The starting design was a 119-residue nanobody directed against a thiamine-binding protein domain-containing protein from Bacillota, and it sat mainly along one helix of that target. Nothing here was measured experimentally; all structures and binding effects are computational predictions.

Target sequence: MANAVMAIQVLPEADSTKELLRLVDVAIAEIDAAGMSYEVGAFETTIEGDLDNLMKLLHRIQISVTDSGAPRISNYIKLSYAPAEHILTTDEKLAKYREVNNKNSHQIK

Starting nanobody: QVQLQESGGGLVQPGGSLRLSCAASGFSFSIIVDSWVRQAPGEGREWVSSIVVQSGSTYYADSVKGRFTIARDNVKNTLYLLMDSLKSDDTAVYYCARISGGPRIRTSWGQGTQVTVSS

Structure prediction before any mutation:
Amino acid sequence: MANAVMAIQVLPEADSTKELLRLVDVAIAEIDAAGMSYEVGAFETTIEGDLDNLMKLLHRIQISVTDSGAPRISNYIKLSYAPAEHILTTDEKLAKYREVNNKNSHQIK
Amino acid sequence: QVQLQESGGGLVQPGGSLRLSCAASGFSFSIIVDSWVRQAPGEGREWVSSIVVQSGSTYYADSVKGRFTIARDNVKNTLYLLMDSLKSDDTAVYYCARISGGPRIRTSWGQGTQVTVSS
Repeated sequence: MANAVMAIQVLPEADSTKELLRLVDVAIAEIDAAGMSYEVGAFETTIEGDLDNLMKLLHRIQISVTDSGAPRISNYIKLSYAPAEHILTTDEKLAKYREVNNKNSHQIK
Repeated sequence: QVQLQESGGGLVQPGGSLRLSCAASGFSFSIIVDSWVRQAPGEGREWVSSIVVQSGSTYYADSVKGRFTIARDNVKNTLYLLMDSLKSDDTAVYYCARISGGPRIRTSWGQGTQVTVSS
């Protein structure tokens, strides 16, 4: 049931741009794998889901990014919560895969 | 650029077990998530399970939690789905999907393997 929206900007400490991007990808991998609807924006990633699952995901991100080598991690988070029950359907989850598949950066040489 | 091939599907009775495999060939750098997605006849695709490549974190849809186990062999780059306590509702074509990181998330799909649960 989707009763919350979390927008998160993950700010791991890193020694280089390459390392920073790798650590951000760790966070994005946890978000994608959690199975909730999400959208990656220029400054933050927005995730819709159940409040309990969002809090578990937030916790997992902190551990996974620091276990992957970030000595410190900071976050900016916006959270909206409405305790009405709502179940996220399979079609809502799959819509993000259709959008990703339509990106135009896949030219093969 | 990566070719994905599922195997291990088949016909099984309710309560039975199956192990699905997904083998990759070709170039597969930057994979961040491996997933299983299924599609029953006349229905949309349903996410089943995901595993994060770097952390090993596993996630499951409520409908399969406690019955299915996702696993990955990082050396062979092979993805597995162990399915126990199968029900008729689990009948579907099962696809593996690989998600690449970077500024754009890209999904590569396998061809699918049929799982049929009937008496």

Residues are numbered sequentially along each chain, without an antibody numbering scheme. The binder's Ile32 and Val33 (CDR1), Trp47 (framework), and Ser50, Val52 and Tyr59 (CDR2) together covered a patch of small target residues: Ala29, Ala33, Ala34 and Gly35. Acidic side chains bordered this patch. Target Glu30 took hydrogen bonds from the binder's Ser55, Ser57 and Tyr59. In CDR3, Ile99 lay against target Asp32, and the backbone of Gly102 hydrogen-bonded to target Asp25. This design was the first baseline.

## Design 1: G101E

Variant G101E behaved as a compromised binder in the prediction. Binder Gly101 had only grazed target Asp25, and with glutamate there, no reliable pose emerged. Repulsion between the two carboxylates is a reasonable inference. The swap was dropped.

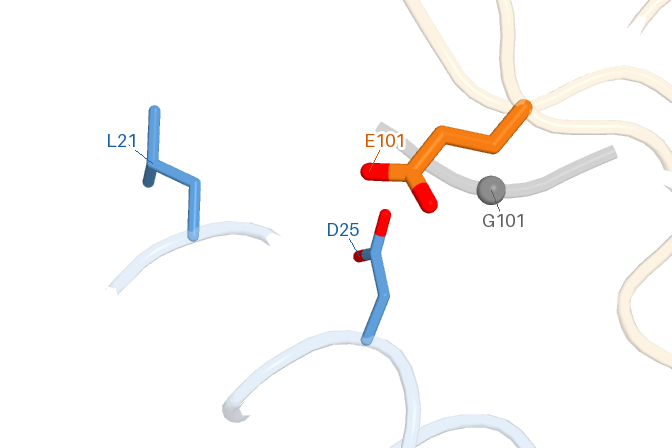
G101E laid onto the baseline pose near target Leu21 and Asp25, with the old side chain gray, the new one orange and target residues blue. Each close-up shows one of several predicted models, with close polar atoms joined by dashes; the description keeps to bonds found in a majority of the models.

## Design 2: S55T

Introducing S55T into the binder increased its predicted affinity for the target. Threonine kept the hydroxyl group and its hydrogen bond to target Glu30, while the nanobody shifted its position. The added methyl group may have encouraged that shift, but the unchanged contact does not explain the gain. This design became the baseline.

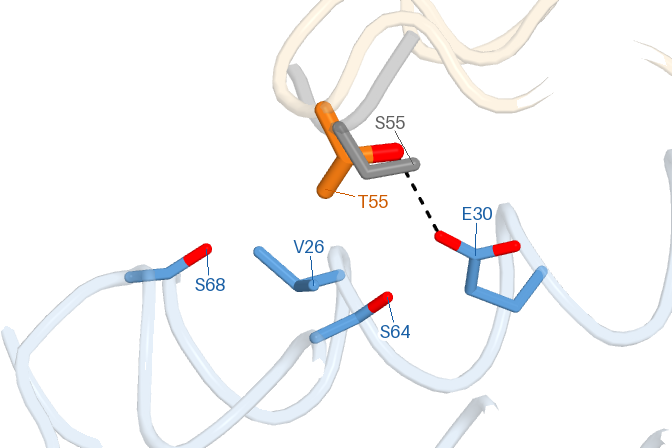
S55T with target Val26, Glu30, Ser64 and Ser68.

## Design 3: I32S+V52Y

For I32S+V52Y, predicted binding was sharply down. Both binder residues had rested on target Ala29, with Val52 also touching Glu30, and the variant could not be placed with confidence. Serine may have removed useful nonpolar surface, or tyrosine may have crowded the helix. Their effects could not be separated, and neither was kept.

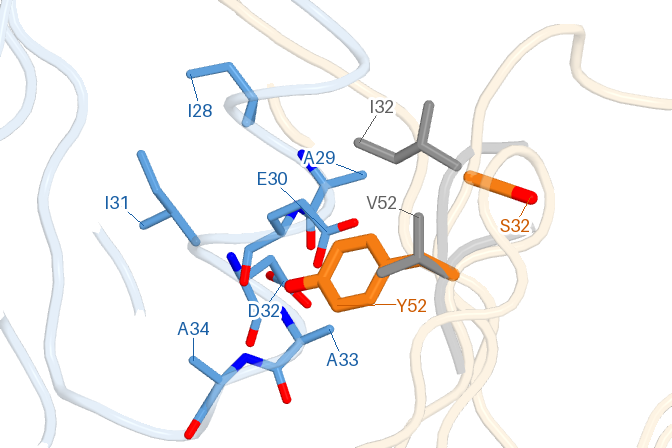
I32S+V52Y laid onto the baseline pose beside the target stretch from Ile28 to Ala34.

## Design 4: Y59K+I105W

The Y59K+I105W variant was modelled as a far worse binder than the baseline. Binder Tyr59 had hydrogen-bonded to target Glu30 while covering Ala33 and Ala34, and Ile105 in CDR3 had leaned on target Ile28 and Tyr38. No dependable complex was obtained. Lysine can pair with an acid but lacks a flat ring, and tryptophan needs more room than isoleucine, so either swap could have been responsible. The baseline stood.

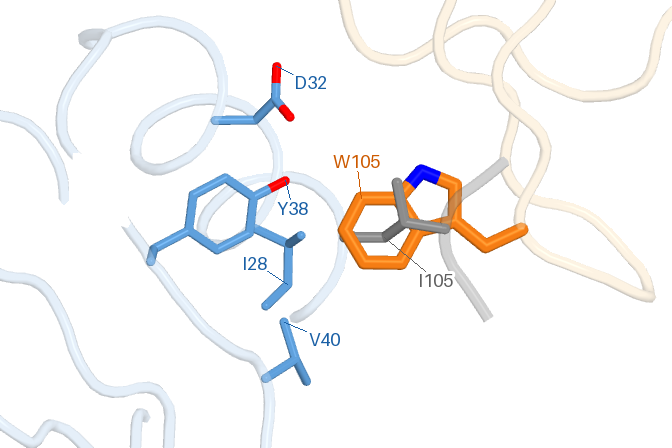
I105W laid onto the baseline pose near target Ile28, Asp32, Tyr38 and Val40.

## Design 5: T55S+G101F+R106Y

With T55S+G101F+R106Y in place, the nanobody was expected to bind far better. Where glycine had offered no side chain, Phe101 spread across target Asp25, Ile28, Ala29 and Asp32. The restored Ser55 still bonded to target Glu30, and CDR3 position 106 made no lasting contact as either arginine or tyrosine.

The pose also moved. Binder Ile31 settled onto target Asp25 and Val26, and binder Ser50 gained a hydrogen bond to the backbone of target Ala33. In exchange, binder Ile32 left target Ala29, and binder Val33 left target Asp32. Filling the space at position 101 is an attractive explanation, although no design isolated that swap. All three passed into the new baseline.

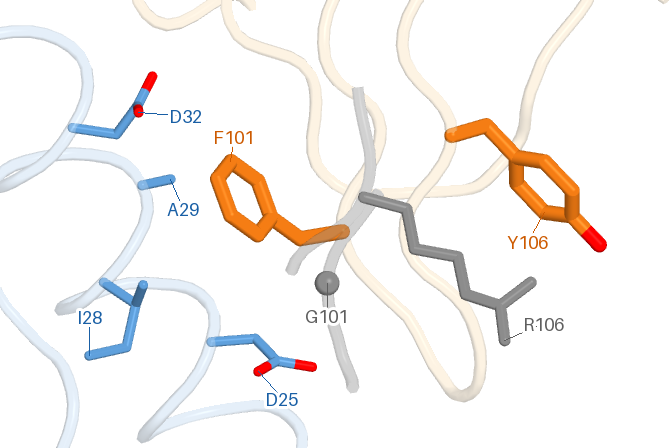
G101F and R106Y with target Asp25, Ile28, Ala29 and Asp32.

## Design 6: P103S

Applied to this binder, P103S was predicted to be roughly neutral. Neither proline nor serine at this CDR3 position touched the target consistently, which suggests that the interface depended little on proline's rigid ring. The baseline kept Pro103.

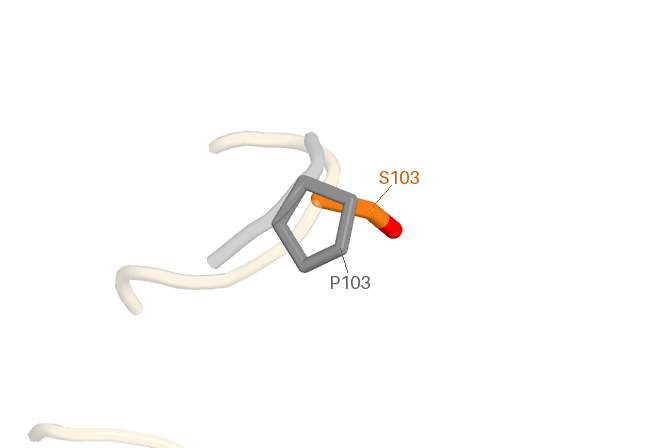
P103S, with no target residue close enough to be drawn.

## Design 7: I31D+S55Y

Variant I31D+S55Y behaved as a severely compromised binder in the calculation. Binder Ile31 had lain against target Asp25 and Val26, and Ser55 had bonded to target Glu30, but the variant's placement was uncertain. One swap put a negative charge near an acid, while the other moved a hydroxyl to the end of a bulky ring. Either could have hurt, and both were discarded.

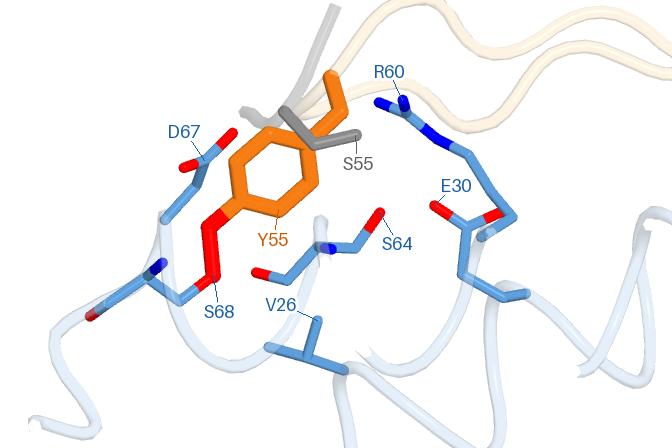
S55Y with target Val26, Glu30, Arg60, Ser64, Asp67 and Ser68.

## Design 8: Q54D+G102K

Introducing Q54D+G102K greatly decreased the computed affinity. Binder Gln54 in CDR2 had only brushed target Arg22, Val26 and Ser68, and Gly102 now made just a glancing contact with target Asp25. Neither replacement held a steady contact. Such small losses do not explain so large a drop, though CDR3 may have needed the backbone freedom of glycine. The baseline was unchanged.

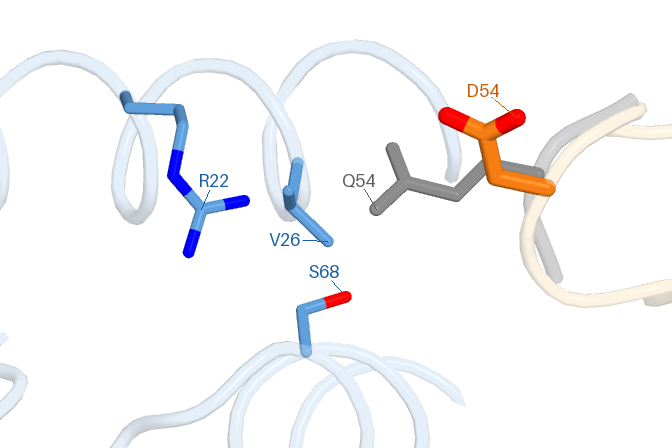
Q54D with target Arg22, Val26 and Ser68.

## Design 9: I99H+F101H

For I99H+F101H, predicted binding was up. Binder Ile99 had scarcely reached target Asp32 in the baseline, whereas His99 pressed against it and formed a hydrogen bond. His101 gave up phenylalanine's contact with target Asp25, preserved those with Ile28, Ala29 and Asp32, and also hydrogen-bonded to Asp32.

Histidine combines a flat ring with a hydrogen-bond donor, which plausibly suits a site where a carboxylate adjoins nonpolar side chains. The share owed to each swap is unknown, and both entered the baseline.

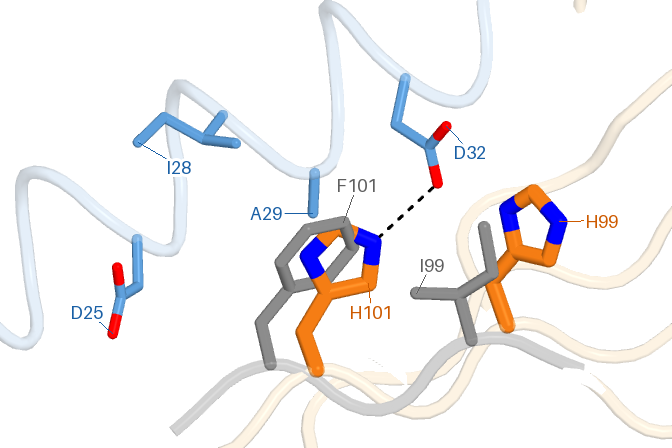
I99H+F101H with target Asp25, Ile28, Ala29 and Asp32.

## Design 10: V33L

The V33L variant was modelled as a far worse binder than the baseline. Binder Val33 had fitted against target Ala29 and Ala33, and leucine yielded no trustworthy pose. Alanines let a partner approach a helix closely, so even one extra carbon may have been too much. Valine stayed.

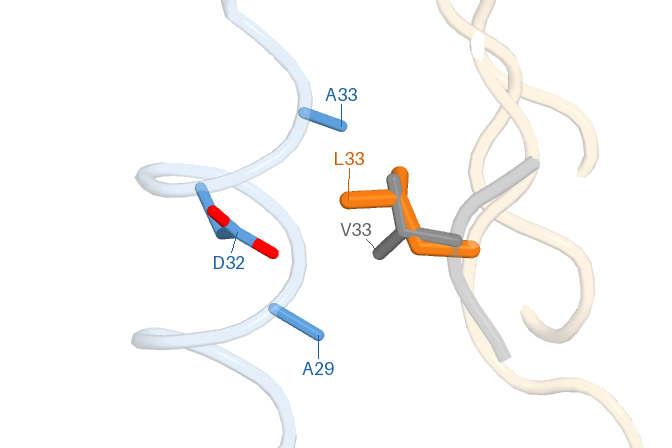
V33L laid onto the baseline pose against target Ala29, Asp32 and Ala33.

## Design 11: I31D

With I31D alone in place, the nanobody was expected to bind far worse. Aspartate lost isoleucine's hold on target Asp25 and Val26. The damage extended to binder His101, which lost its contacts with target Ile28 and Ala29 and its hydrogen bond to Asp32. Lost nonpolar packing and repulsion from Asp25 probably loosened this side of the interface, and may also have contributed in design 7. Ile31 was retained.

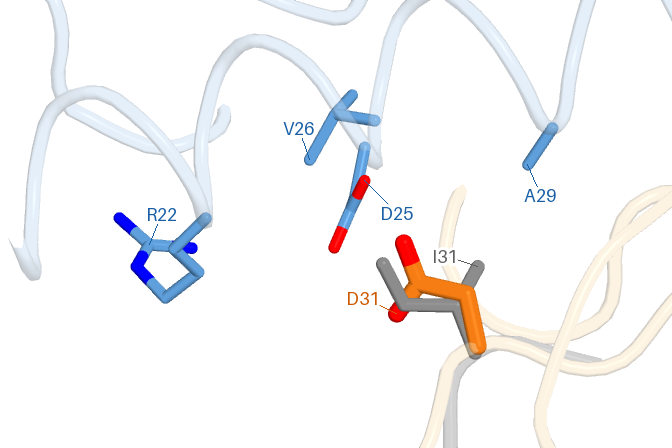
I31D with target Arg22, Asp25, Val26 and Ala29.

## Design 12: S50T+S55N

Applied to this binder, S50T+S55N was predicted to be highly detrimental. Binder Ser50 had sat close enough to target Ala33 to bond to its backbone, and Ser55 had bonded to target Glu30. Both replacements can form hydrogen bonds, yet the variant found no convincing pose. Added bulk at position 50 or altered donor geometry at position 55 could account for this. Both serines remained.

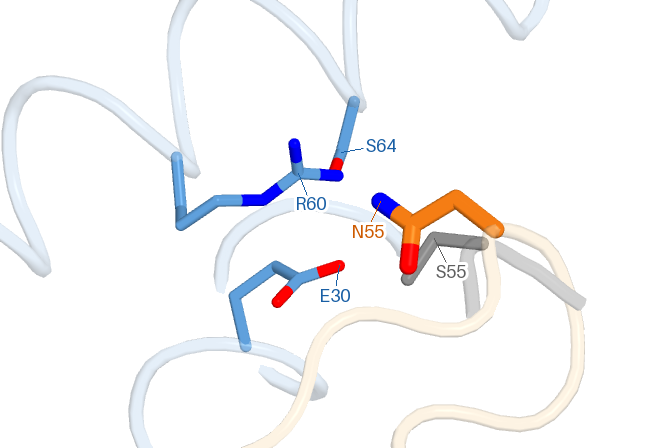
S55N laid onto the baseline pose near target Glu30, Arg60 and Ser64.

## Design 13: S57E

Variant S57E behaved as a badly compromised binder in the prediction. Binder Ser57 had hydrogen-bonded to both Glu30 and Arg60 of the target, a role suited to a hydroxyl, which can donate and accept. The variant could not be positioned reliably. Glutamate might attract the arginine, but it is longer and would probably repel Glu30. It was not kept.

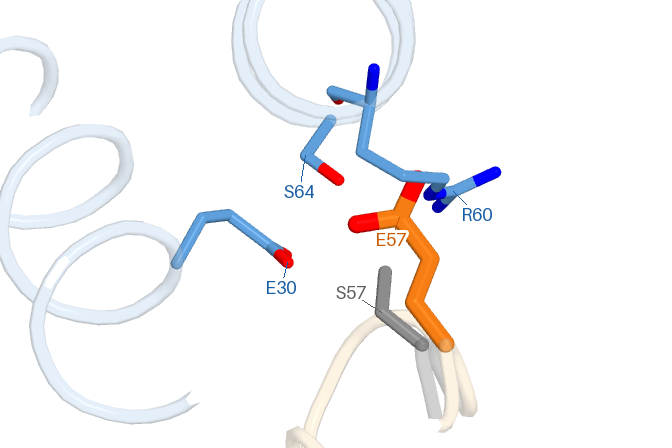
S57E laid onto the baseline pose near target Glu30, Arg60 and Ser64.

## Design 14: V33K

Introducing V33K greatly decreased the predicted affinity. Valine's seat on target Ala29 and Ala33 gave way to an ill-defined complex. Although target Asp32 offered an opposite charge nearby, lysine, like leucine, was probably too long for the space, and burying its charge would add a further cost. The baseline again kept valine.

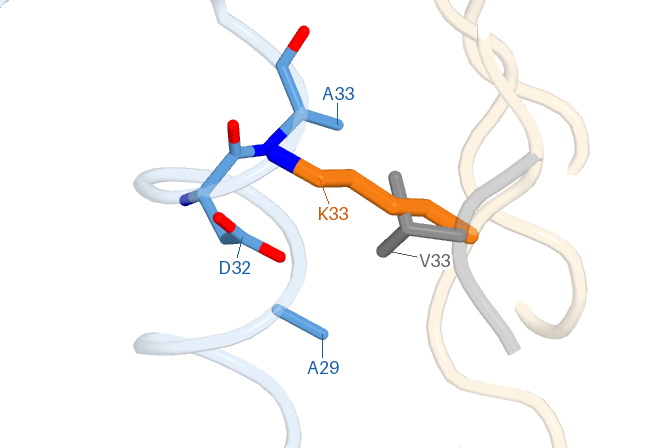
V33K laid onto the baseline pose against target Ala29, Asp32 and Ala33.

## Design 15: S57T

For S57T, computed binding was down. Threonine preserved the hydrogen bonds to target Glu30 and Arg60 and added packing against Arg60, but binder Tyr59 lost its own contact with that arginine. The new methyl group may therefore have displaced a more useful interaction. The swap that had helped at position 55 did not transfer to position 57, and serine stayed.

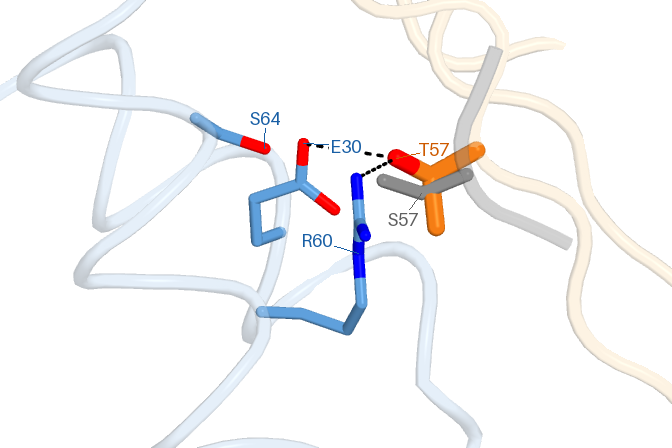
S57T with target Glu30, Arg60 and Ser64.

## Design 16: V52W+S57Y

The V52W+S57Y variant was modelled as a far worse binder than the baseline. Binder Val52 had nestled against target Ala29 and Glu30, while Ser57 had bridged target Glu30 and Arg60. With large aromatic rings at both positions, no credible pose was found. Crowding is the likely cause, though it cannot be assigned to one swap, and the pair was dropped.

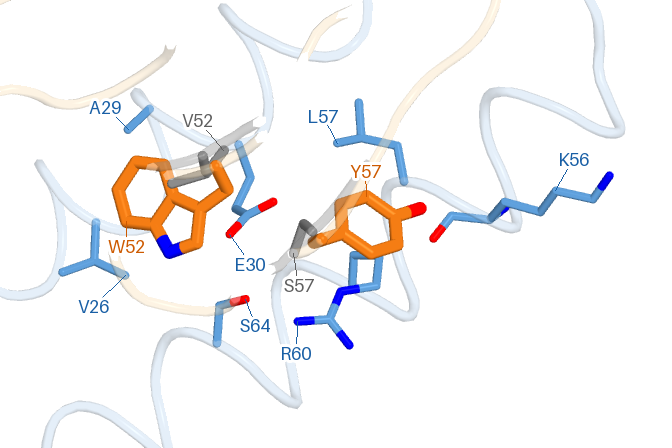
V52W+S57Y laid onto the baseline pose near target residues including Ala29, Glu30, Leu57 and Arg60.

## What the target wants from a binder

The best design overall was design 9, which differed from the start by I99H+G101H+R106Y. It was predicted to bind far better than the starting nanobody, and its interface was modelled with confidence.

Final nanobody: QVQLQESGGGLVQPGGSLRLSCAASGFSFSIIVDSWVRQAPGEGREWVSSIVVQSGSTYYADSVKGRFTIARDNVKNTLYLLMDSLKSDDTAVYYCARHSHGPRIYTSWGQGTQVTVSS

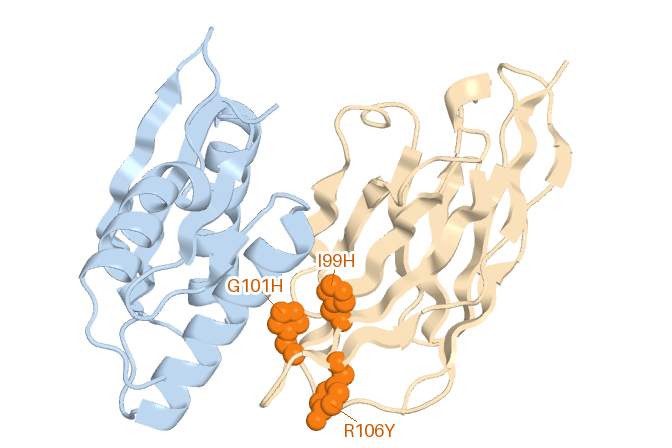
The whole final complex, with the target pale blue, the binder pale orange and the side chains that differ from the start as orange spheres.

The predictions favor a close fit of compact side chains over the target's alanine-rich helix face. Binder Val33 and Val52 met target Ala29, and Ser50 reached the backbone of target Ala33. Larger nonpolar groups belonged at the ends of this patch, with binder Ile31 on target Asp25 and Val26, and binder Trp47 on target Ala34 and Gly35.

They also favor hydrogen-bond donors for the flanking acids. Target Glu30 was served by small hydroxyl side chains at binder positions 55 (serine or threonine) and 57 (preferably serine), and by Tyr59, whose ring also covered target Ala33, Ala34, Leu57 and Arg60. Target Asp32 was best matched by binder His99 and His101 together, the latter also covering target Ile28 and Ala29. Framework Lys65 added a hydrogen bond to target Asn53, though it was never varied.

The predictions argue against acidic side chains at binder positions 31, 57 and 101, each near a target carboxylate, and against longer side chains at position 33. Large rings at positions 52, 55 and 57 also appeared unfavorable, but that evidence came only from paired swaps and is less certain.